# Side-chain replacements in a nanobody against a bacterial GNAT acetyltransferase

The target is a bacterial acetyltransferase (GNAT) domain protein.

Target sequence: MLNLRRATEKDLLLLYDWANDSEVRKAAFNSRTIGMEDHSSWFLRKLTRSDSDIYIMEFENIPVGQIRFDEREERNSYLIDYSIDLKYRGKGFGSKIIELGMKAQMDKFRKDLEFIALVKNQNISSRKCFDKIGFRQDDRTEEFITYKYAGRYEK

Starting nanobody, numbered sequentially along the chain: QVQLVESGGGSVQAGGSLRLSCAASGYTDSIDIMGWFRQAPGKEREGVAALDVFTGSTYYADSVKGRFTVSLDNAKNTVYLQMNSLKPEDTALYYCAAGVSLSDFGLAPVVYKYWGQGTQVTVSA

Folding the sequences together gives this model.
Amino acid sequence: MLNLRRATEKDLLLLYDWANDSEVRKAAFNSRTIGMEDHSSWFLRKLTRSDSDIYIMEFENIPVGQIRFDEREERNSYLIDYSIDLKYRGKGFGSKIIELGMKAQMDKFRKDLEFIALVKNQNISSRKCFDKIGFRQDDRTEEFITYKYAGRYEK
Amino acid sequence: QVQLVESGGGSVQAGGSLRLSCAASGYTDSIDIMGWFRQAPGKEREGVAALDVFTGSTYYADSVKGRFTVSLDNAKNTVYLQMNSLKPEDTALYYCAAGVSLSDFGLAPVVYKYWGQGTQVTVSA
């Protein structure tokens, strides 16, 4: 039983620990360990901003991953950043959090949205998730692939 | 909204230096990353340098490493690009950009939400 909820300030330490996972750091623009003061300042600001939405996926009330949508084009296009807790990797939760997250984002705005993800070429598991969901490979460099998806709001 | 205004472009002889400035205004508290991009005639826009606003970490395209330095003055909400040892190949329209995601690939234009109008840099042989 999977449930998606919005992050709150109570998730600060959880998201700090997830962000500092070594595989997550390798996938990020800045691979250095994030300090608590920097994380706290950034996270608390992000919670109050209308241009970013952070969700927590729970499996049987246990947090297993996060997905964040950052606005690329006002209320129309969003960048995806997601991660799955190390203990829950390899169980199909990556595809699930992306699908549930996109639905939640479209439900919020009651409209079709574009979704964009950048994935390093060597991140095979993430590429498989986006390929499986049906993201189109819009562009590819020597370092990464840009994935795009035309989300359709239902209801 | 965030507005970005570049300045400092111009013409210089090869081997010379220029310093570009990008003043940010508006709702700048949402900015996580600042970057410089360039586009030469007949070429695609390419990432040059990027700076993580919180950590100060920098990233550079291979073609400019050791010659260009990106820096931030938080008090003025201004990012700089110091360009040394300029080559004719550096001739381009230079853009400042700002993004709202820490996990962005900093030299990928697609992750930047706000863009300046650009400032021309011309390097003579």
């Amino acid at each position: 039983m999977l449930n998606l909820r919005r992050a709150t300030e109570k998730d600060l330490l959880l998201l700090y620990d997830w962000a500092n996972d070594s595989e997550v750091r390798k996938a990020a623009f800045n691979s250095r360990t994030i300090g608590m003061e920097d994380h706290s300042s950034w996270f608390l600001r992000k919670l109050t901003r209308s241009d970013s939405d952070i969700y927590i996926m729970e499996f049987e009330n246990i947090p297993v991953g996060q997905i964040r949508f950052d606005e690329r084009e006002e209320r129309n296009s969003y960048l995806i950043d997601y991660s799955i807790d190390l203990k829950y990797r390899g169980k199909g939760f990556g595809s699930k959090i992306i699908e549930l997250g996109m639905k939640a984002q479209m439900d919020k705005f009651r409209k079709d949205l574009e979704f964009i993800a950048l994935v390093k070429n060597q991140n095979i598991s993430s590429r498989k998730c986006f390929d499986k969901i049906g993201f189109r490979q819009d562009d590819r460099t020597e370092e990464f692939i840009t994935y795009k998806y035309a989300g359709r709001y239902e209801k | 909204q965030v507005q970005l205004v570049e300045s400092g472009g111009g013409s210089v002889q090869a081997g010379g230096s220029l310093r570009l400035s990008c003043a940010a205004s508006g709702y700048t508290d949402s900015i996580d990353i600042m970057g410089w991009f360039r586009q030469a005639p007949g070429k695609e826009r390419e990432g040059v340098a990027a700076l993580d606003v919180f950590t100060g970490s920098t990233y550079y395209a291979d073609s400019v490493k050791g010659r260009f330095t990106v820096s931030l003055d938080n008090a003025k909400n201004t990012v700089y690009l110091q360009m040394n040892s300029l080559k004719p190949e550096d001739t381009a329209l230079y853009y400042c950009a700002a993004g709202v995601s820490l996990s962005d690939f900093g030299l990928a234009p697609v992750v930047y939400k706000y863009w300046g109008q650009g400032t021309q840099v011309t390097v003579s042989a």

All structures and binding outcomes described here are computed predictions, not measurements.

## 1. D29→F/I33→A/S101→G

Here D29→F/I33→A/S101→G is examined, and predicted binding is diminished relative to the starting design, which remains the parent sequence. In CDR1, alanine gives up the contact that I33 makes with target F29. In CDR3, glycine has no hydroxyl to continue the hydrogen bond from S101 to target D70. The binder's new phenylalanine forms a backbone hydrogen bond with target R45, which apparently does not offset these losses.

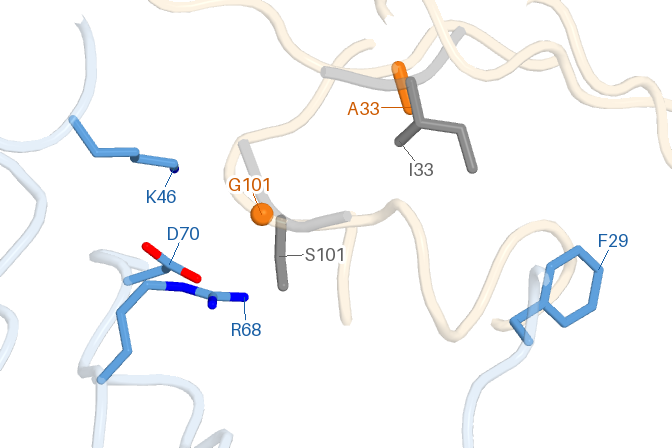
S101→G and I33→A near target F29, K46, R68 and D70, with old side chains in gray, new ones in orange and target residues in blue. Dashes in these pictures mark polar contacts in a single prediction; some don't hold up in repeat predictions, and the text doesn't count them.

## 2. D29→A/A108→G/K113→V

The predicted affinity of D29→A/A108→G/K113→V is severely compromised. In the parent sequence, CDR3 residue A108 rests against target F144, and K113 forms a salt bridge with target E71. Glycine offers less packing surface and valine has no charge, so either could contribute. The variant cannot be placed reliably on the target, however, and its own contacts are unknown.

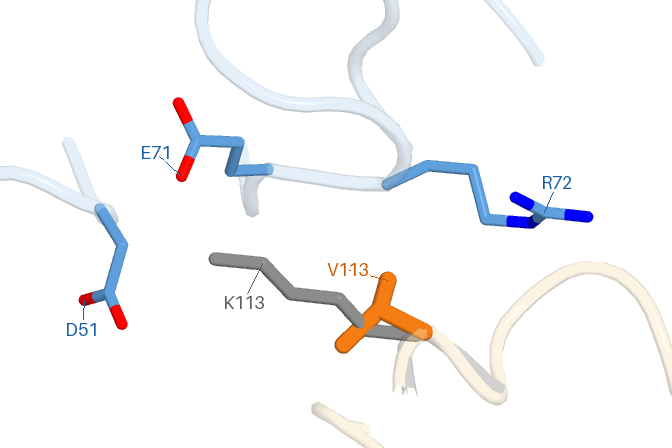
K113→V near target D51, E71 and R72, with the variant laid onto the parent's pose.

## 3. S101→L/F105→W

The replacements S101→L/F105→W are expected to make the nanobody bind far worse. Leucine loses the hydrogen bond to target D70. Binder F105 lies against target L118, V119, K120 and F144, whereas the larger tryptophan keeps only L118 of these and meets target F29. The whole binder shifts, gaining salt bridges to target R45 and R49 but losing contacts with W42 and N30.

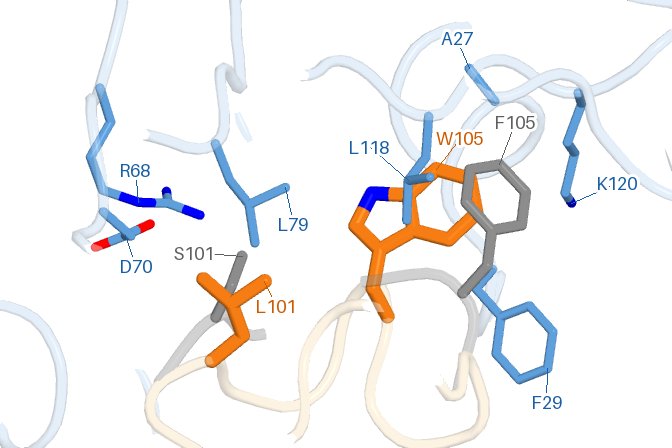
F105→W and S101→L among target residues including F29, D70, L118 and K120.

## 4. I33→W/V110→L

Modelled engagement of the target by the I33→W/V110→L variant wanes. Despite its size, tryptophan fails to keep the contact of I33 with target F29. In CDR3, leucine retains the backbone hydrogen bond to target R72, but leans on that arginine instead of target I116 and L118, where valine sits. Shape may therefore matter here as well as hydrophobicity.

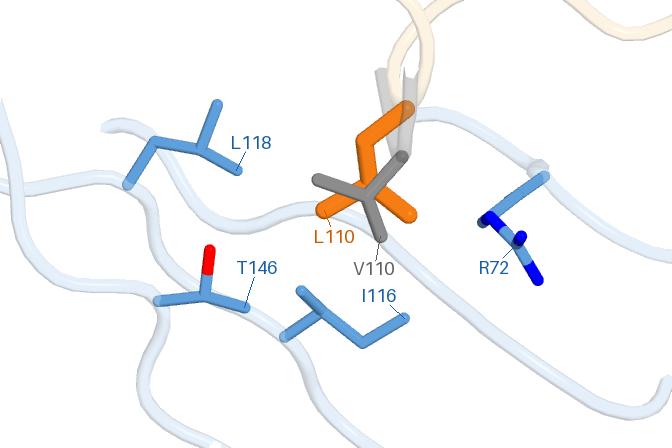
V110→L beside target R72, I116, L118 and T146.

## 5. D32→Q/S57→Q

With D32→Q/S57→Q, predicted binding is diminished. CDR1 residue D32 hydrogen-bonds to target W42 and pairs with the positive charge of K46, while neutral glutamine only grazes target K46 and R49. In CDR2, Q57 preserves the serine's hydrogen bond to target N30. The lost charge is thus the likelier cause, although the replacements are not tested separately.

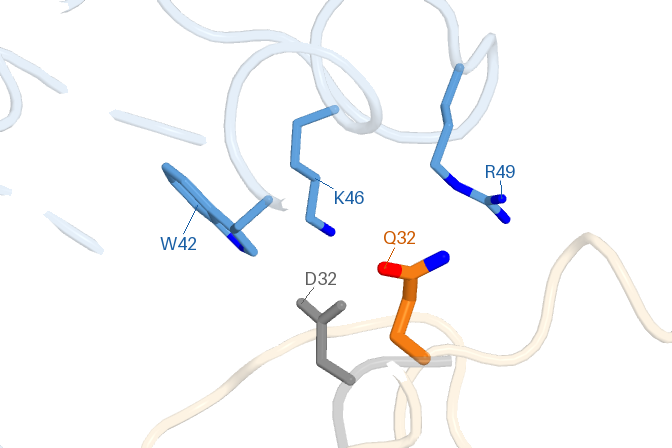
D32→Q beside target W42, K46 and R49.

## 6. S57→A/Y112→S

Computed affinity for S57→A/Y112→S is greatly compromised. Alanine removes the hydroxyl of S57, which hydrogen-bonds to target N30. CDR3 residue Y112 only brushes target R72, though its ring might support the loop's own conformation. The variant yields no dependable binding geometry against which to check either explanation.

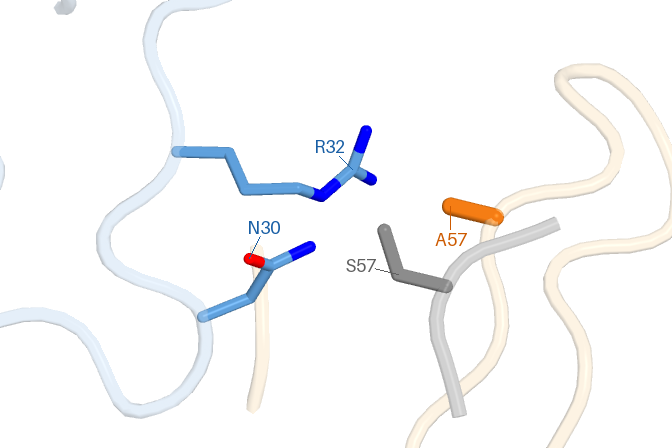
S57→A beside target N30 and R32.

## 7. D52→Q/S103→K/Y112→Q

Together, D52→Q/S103→K/Y112→Q are predicted to make the nanobody bind much worse. Position 52 in CDR2 has no consistent target contact before or after. In CDR3, position 103 exchanges a marginal contact with target F29 for one with R68, and position 112 loses its slight contact with target R72. These small changes do not explain so large a decline.

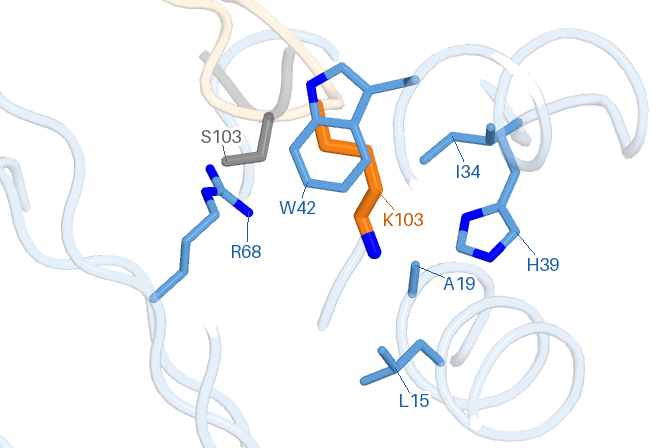
S103→K near target residues including H39, W42 and R68, with the old binder laid onto the new pose.

## 8. F105→L/K113→R

Predicted engagement by the F105→L/K113→R variant weakens. Leucine contacts target F29 and L118 but gives up V119, K120 and F144, which the phenyl ring reaches. Arginine keeps the salt bridge to target E71 and adds one to E74, so the lost packing seems the more probable cause. Elsewhere, contacts with target W42 and N30 also lapse.

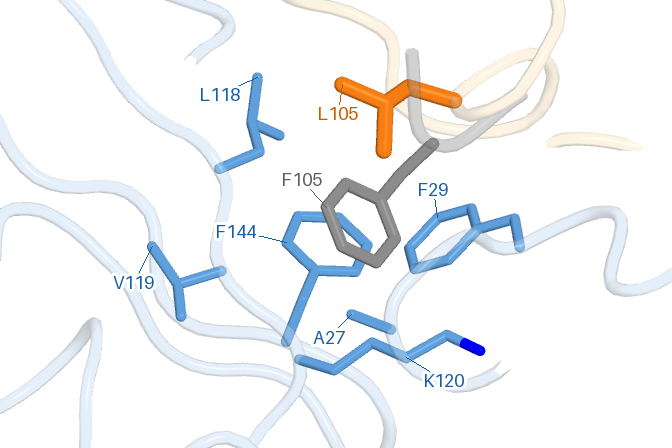
F105→L among target A27, F29, L118, V119, K120 and F144.

## 9. Y59→W/D104→W/A108→I

Here Y59→W/D104→W/A108→I is examined, and modelled binding is sharply diminished. CDR3 gains hydrophobic contacts, W104 with target L79 and L118, and I108 with target F29 and L118. However, CDR2 position 59 loosens its hold on target F29, binder D32 and F54 lose interactions with target W42, and S57 loses its bond to target N30. The added bulk may unsettle the rest of the interface.

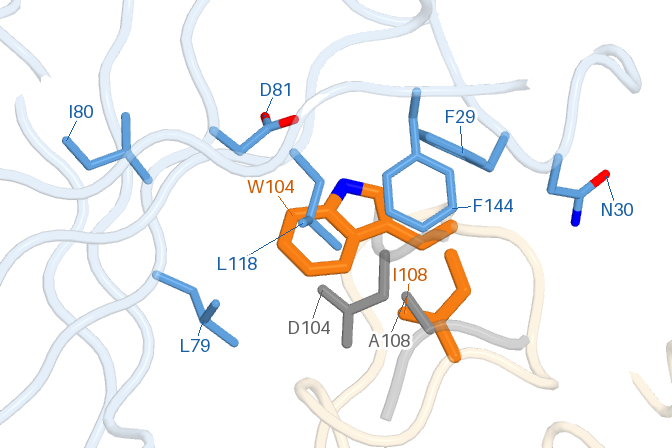
D104→W and A108→I among target residues including F29, L79, D81, L118 and F144.

## 10. D29→N/S57→W/V110→I

Predicted affinity for D29→N/S57→W/V110→I is improved, and this variant becomes the parent sequence. Tryptophan trades the serine's hydrogen bond for broad packing across target N30, R32, T33 and I34. Isoleucine, β-branched like valine, keeps the backbone bond to target R72 and the contacts with I116 and L118 that leucine loses. Binder N29 only skims target R45 and R49. Elsewhere, D32 gains a salt bridge to target R49 and F54 reaches target S41. The tryptophan makes the most visible difference, but no replacement can be credited alone.

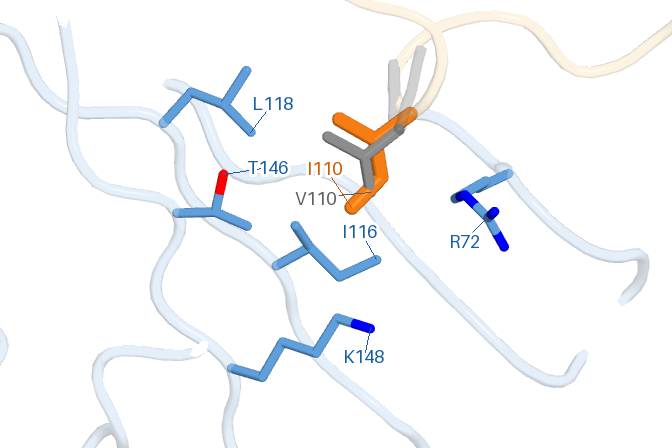
V110→I beside target R72, I116, L118, T146 and K148.

## 11. S30→R/S101→N

The pair S30→R/S101→N is expected to make the nanobody bind far worse than its new parent. In CDR1, arginine loses the backbone hydrogen bond between S30 and target R49. Asparagine still lies against target D70 but does not hydrogen-bond to it, suggesting that polarity alone cannot substitute for the serine's geometry. The backbone bond between binder V100 and target K46 also disappears.

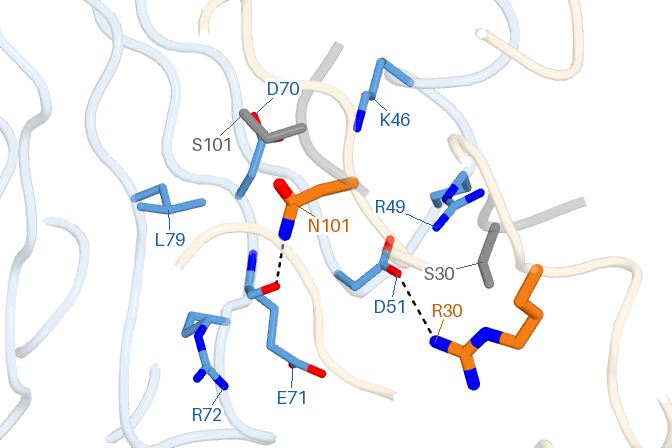
S101→N and S30→R among target residues including K46, R49, D51 and D70.

## 12. D32→E/V100→I/I110→N

Computed engagement by the D32→E/V100→I/I110→N variant declines. Glutamate maintains the salt bridges to target K46 and R49, while I100 reaches target L79 but forfeits the backbone bond to K46. Asparagine keeps the backbone bond to target R72 yet leaves I116 and L118, a nonpolar surface that presumably suits an amide poorly. Binder S101 also loses its hydrogen bond to target D70.

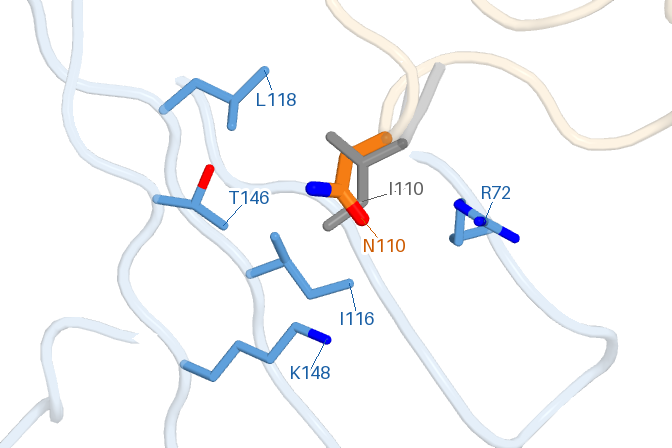
I110→N beside target R72, I116, L118, T146 and K148.

## 13. S30→K/L102→F

With S30→K/L102→F, predicted binding is reduced. Lysine retains the backbone bond to target R49, while CDR3 position 102 exchanges packing against target W42 for a backbone bond to R68. Losing the W42 contact may be costly. A positive charge near target R49 could also be unfavorable, which would fit the variant carrying S30→R.

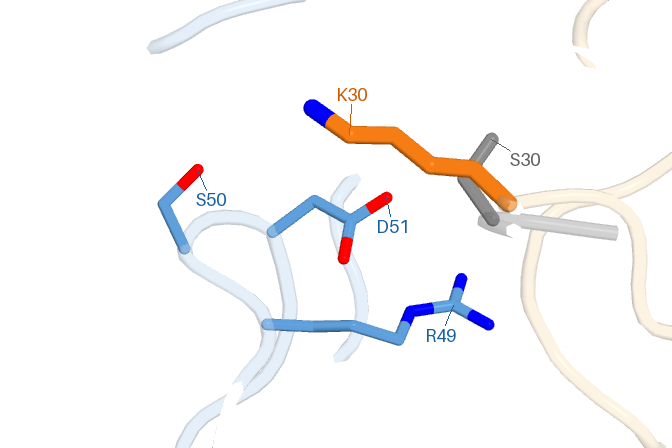
S30→K beside target R49, S50 and D51.

## 14. T55→S/V100→P

Modelled affinity for T55→S/V100→P is improved, and both replacements enter the parent sequence. In CDR2, serine rests against target D38 just as threonine does. Proline relinquishes the valine's packing with target D70 and E71, but keeps the backbone hydrogen bond to K46 and adds one to R49. Its ring restricts backbone rotation and may hold CDR3 in a suitable conformation, although its effect is not isolated.

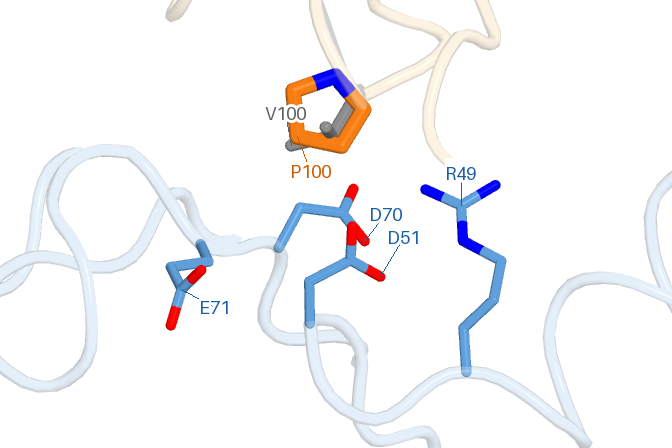
V100→P near target R49, D51, D70 and E71.

## 15. F105→S/V111→D

The replacements F105→S/V111→D are predicted to make the nanobody bind much worse. In the parent sequence, F105 contacts target F29, L118, V119, K120 and F144, and V111 contacts target L79 and L118. No trustworthy arrangement emerges for the variant. A small hydroxyl and a carboxylate are probably poor substitutes on this largely hydrophobic surface.

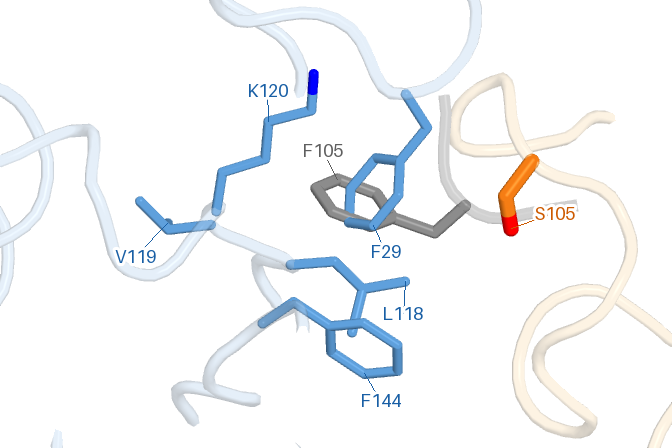
F105→S among target F29, L118, V119, K120 and F144.

## 16. Y59→I/K113→R

Predicted engagement by the Y59→I/K113→R variant persists essentially unchanged, and the parent sequence is kept. Isoleucine drops the tyrosine's contact with target N30, while arginine reproduces the lysine's salt bridge to target E71 and its packing against R72. This apparent tolerance of arginine supports the inference that F105→L is the costly replacement in variant 8.

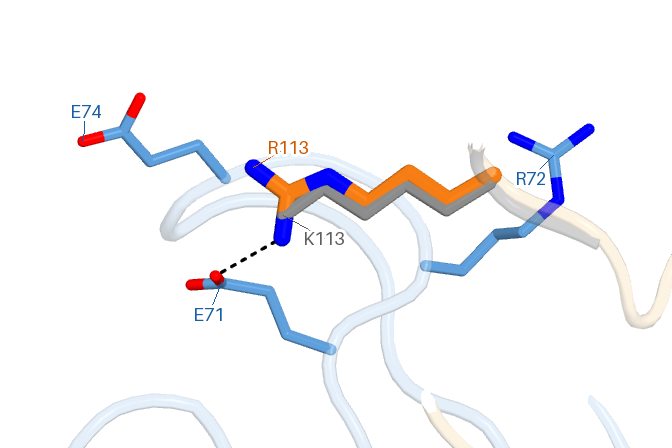
K113→R beside target E71, R72 and E74.

## 17. D104→E/A108→V

Here D104→E/A108→V is examined, and computed binding is enhanced, so both replacements are carried forward. Binder D104 lies against target A28 and F29 with its negative charge close to that of target D81. The longer glutamate keeps the packing without this close approach, which may relieve repulsion. Valine maintains the alanine's contact with target F144 and offers more nonpolar surface, so either replacement could contribute. Elsewhere, D32 gains a salt bridge to target R45, while P100 exchanges its bond to target R49 for packing against D51.

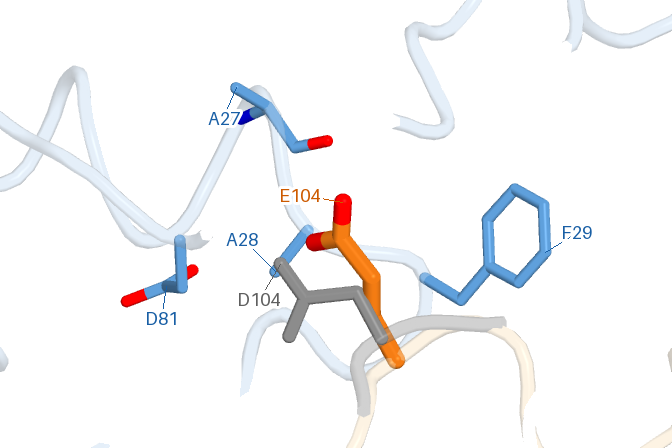
D104→E beside target A27, A28, F29 and D81.

## 18. D32→E/S101→G

Predicted affinity for D32→E/S101→G is compromised, and the parent sequence stands. Binder D32 forms salt bridges with target R45, K46 and R49, whereas glutamate pairs only with K46, though it still hydrogen-bonds to W42. Glycine again loses the hydrogen bond to target D70. Backbone bonds from binder N29 and I31 to target R45 also vanish, suggesting that CDR1 sits less well against the helix.

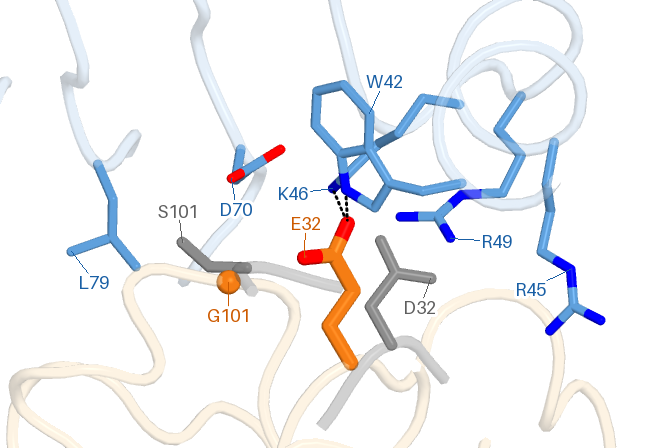
D32→E and S101→G among target W42, R45, K46, R49, D70 and L79.

## The resulting design

Variant 17 is the best design overall, with a confidently modelled interface and far better predicted binding than the starting nanobody. It carries D29→N/T55→S/S57→W/V100→P/D104→E/A108→V/V110→I.

Final sequence: QVQLVESGGGSVQAGGSLRLSCAASGYTNSIDIMGWFRQAPGKEREGVAALDVFSGWTYYADSVKGRFTVSLDNAKNTVYLQMNSLKPEDTALYYCAAGPSLSEFGLVPIVYKYWGQGTQVTVSA

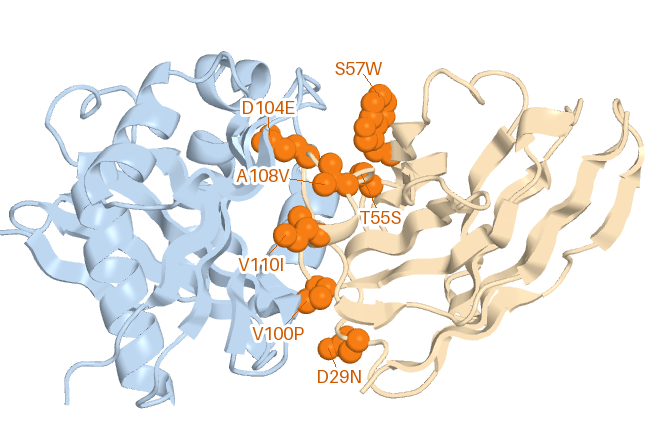
The whole final complex, with the target in pale blue, the binder in pale orange and side chains that differ from the start as orange spheres.

## What the target wants from a binder

Because every variant combines replacements, preferences at single positions are inferences. On the target surface formed by I116, L118, V119 and F144, the predictions favor well-fitted hydrophobic side chains from CDR3: phenylalanine at 105, a β-branched isoleucine or valine at 110, and a compact residue such as valine at 108.

Along the target helix carrying W42, R45 and K46, they favor aspartate at binder position 32 to meet the positive charges, with F54 and L102 against target W42. Opposite target D70 and E71, they favor serine at 101 and lysine or arginine at 113. Tryptophan at 57 against the target's N30 and R32 loop, proline at 100 and glutamate at 104 each accompany a predicted gain.

The predictions disfavor variants that put polar side chains at binder positions 105, 110 or 111, place a positive charge at 30, neutralize or lengthen D32, or replace S101. They also caution against bulk that displaces existing contacts, as in the variants with tryptophan at 33, 59, 104 or 105.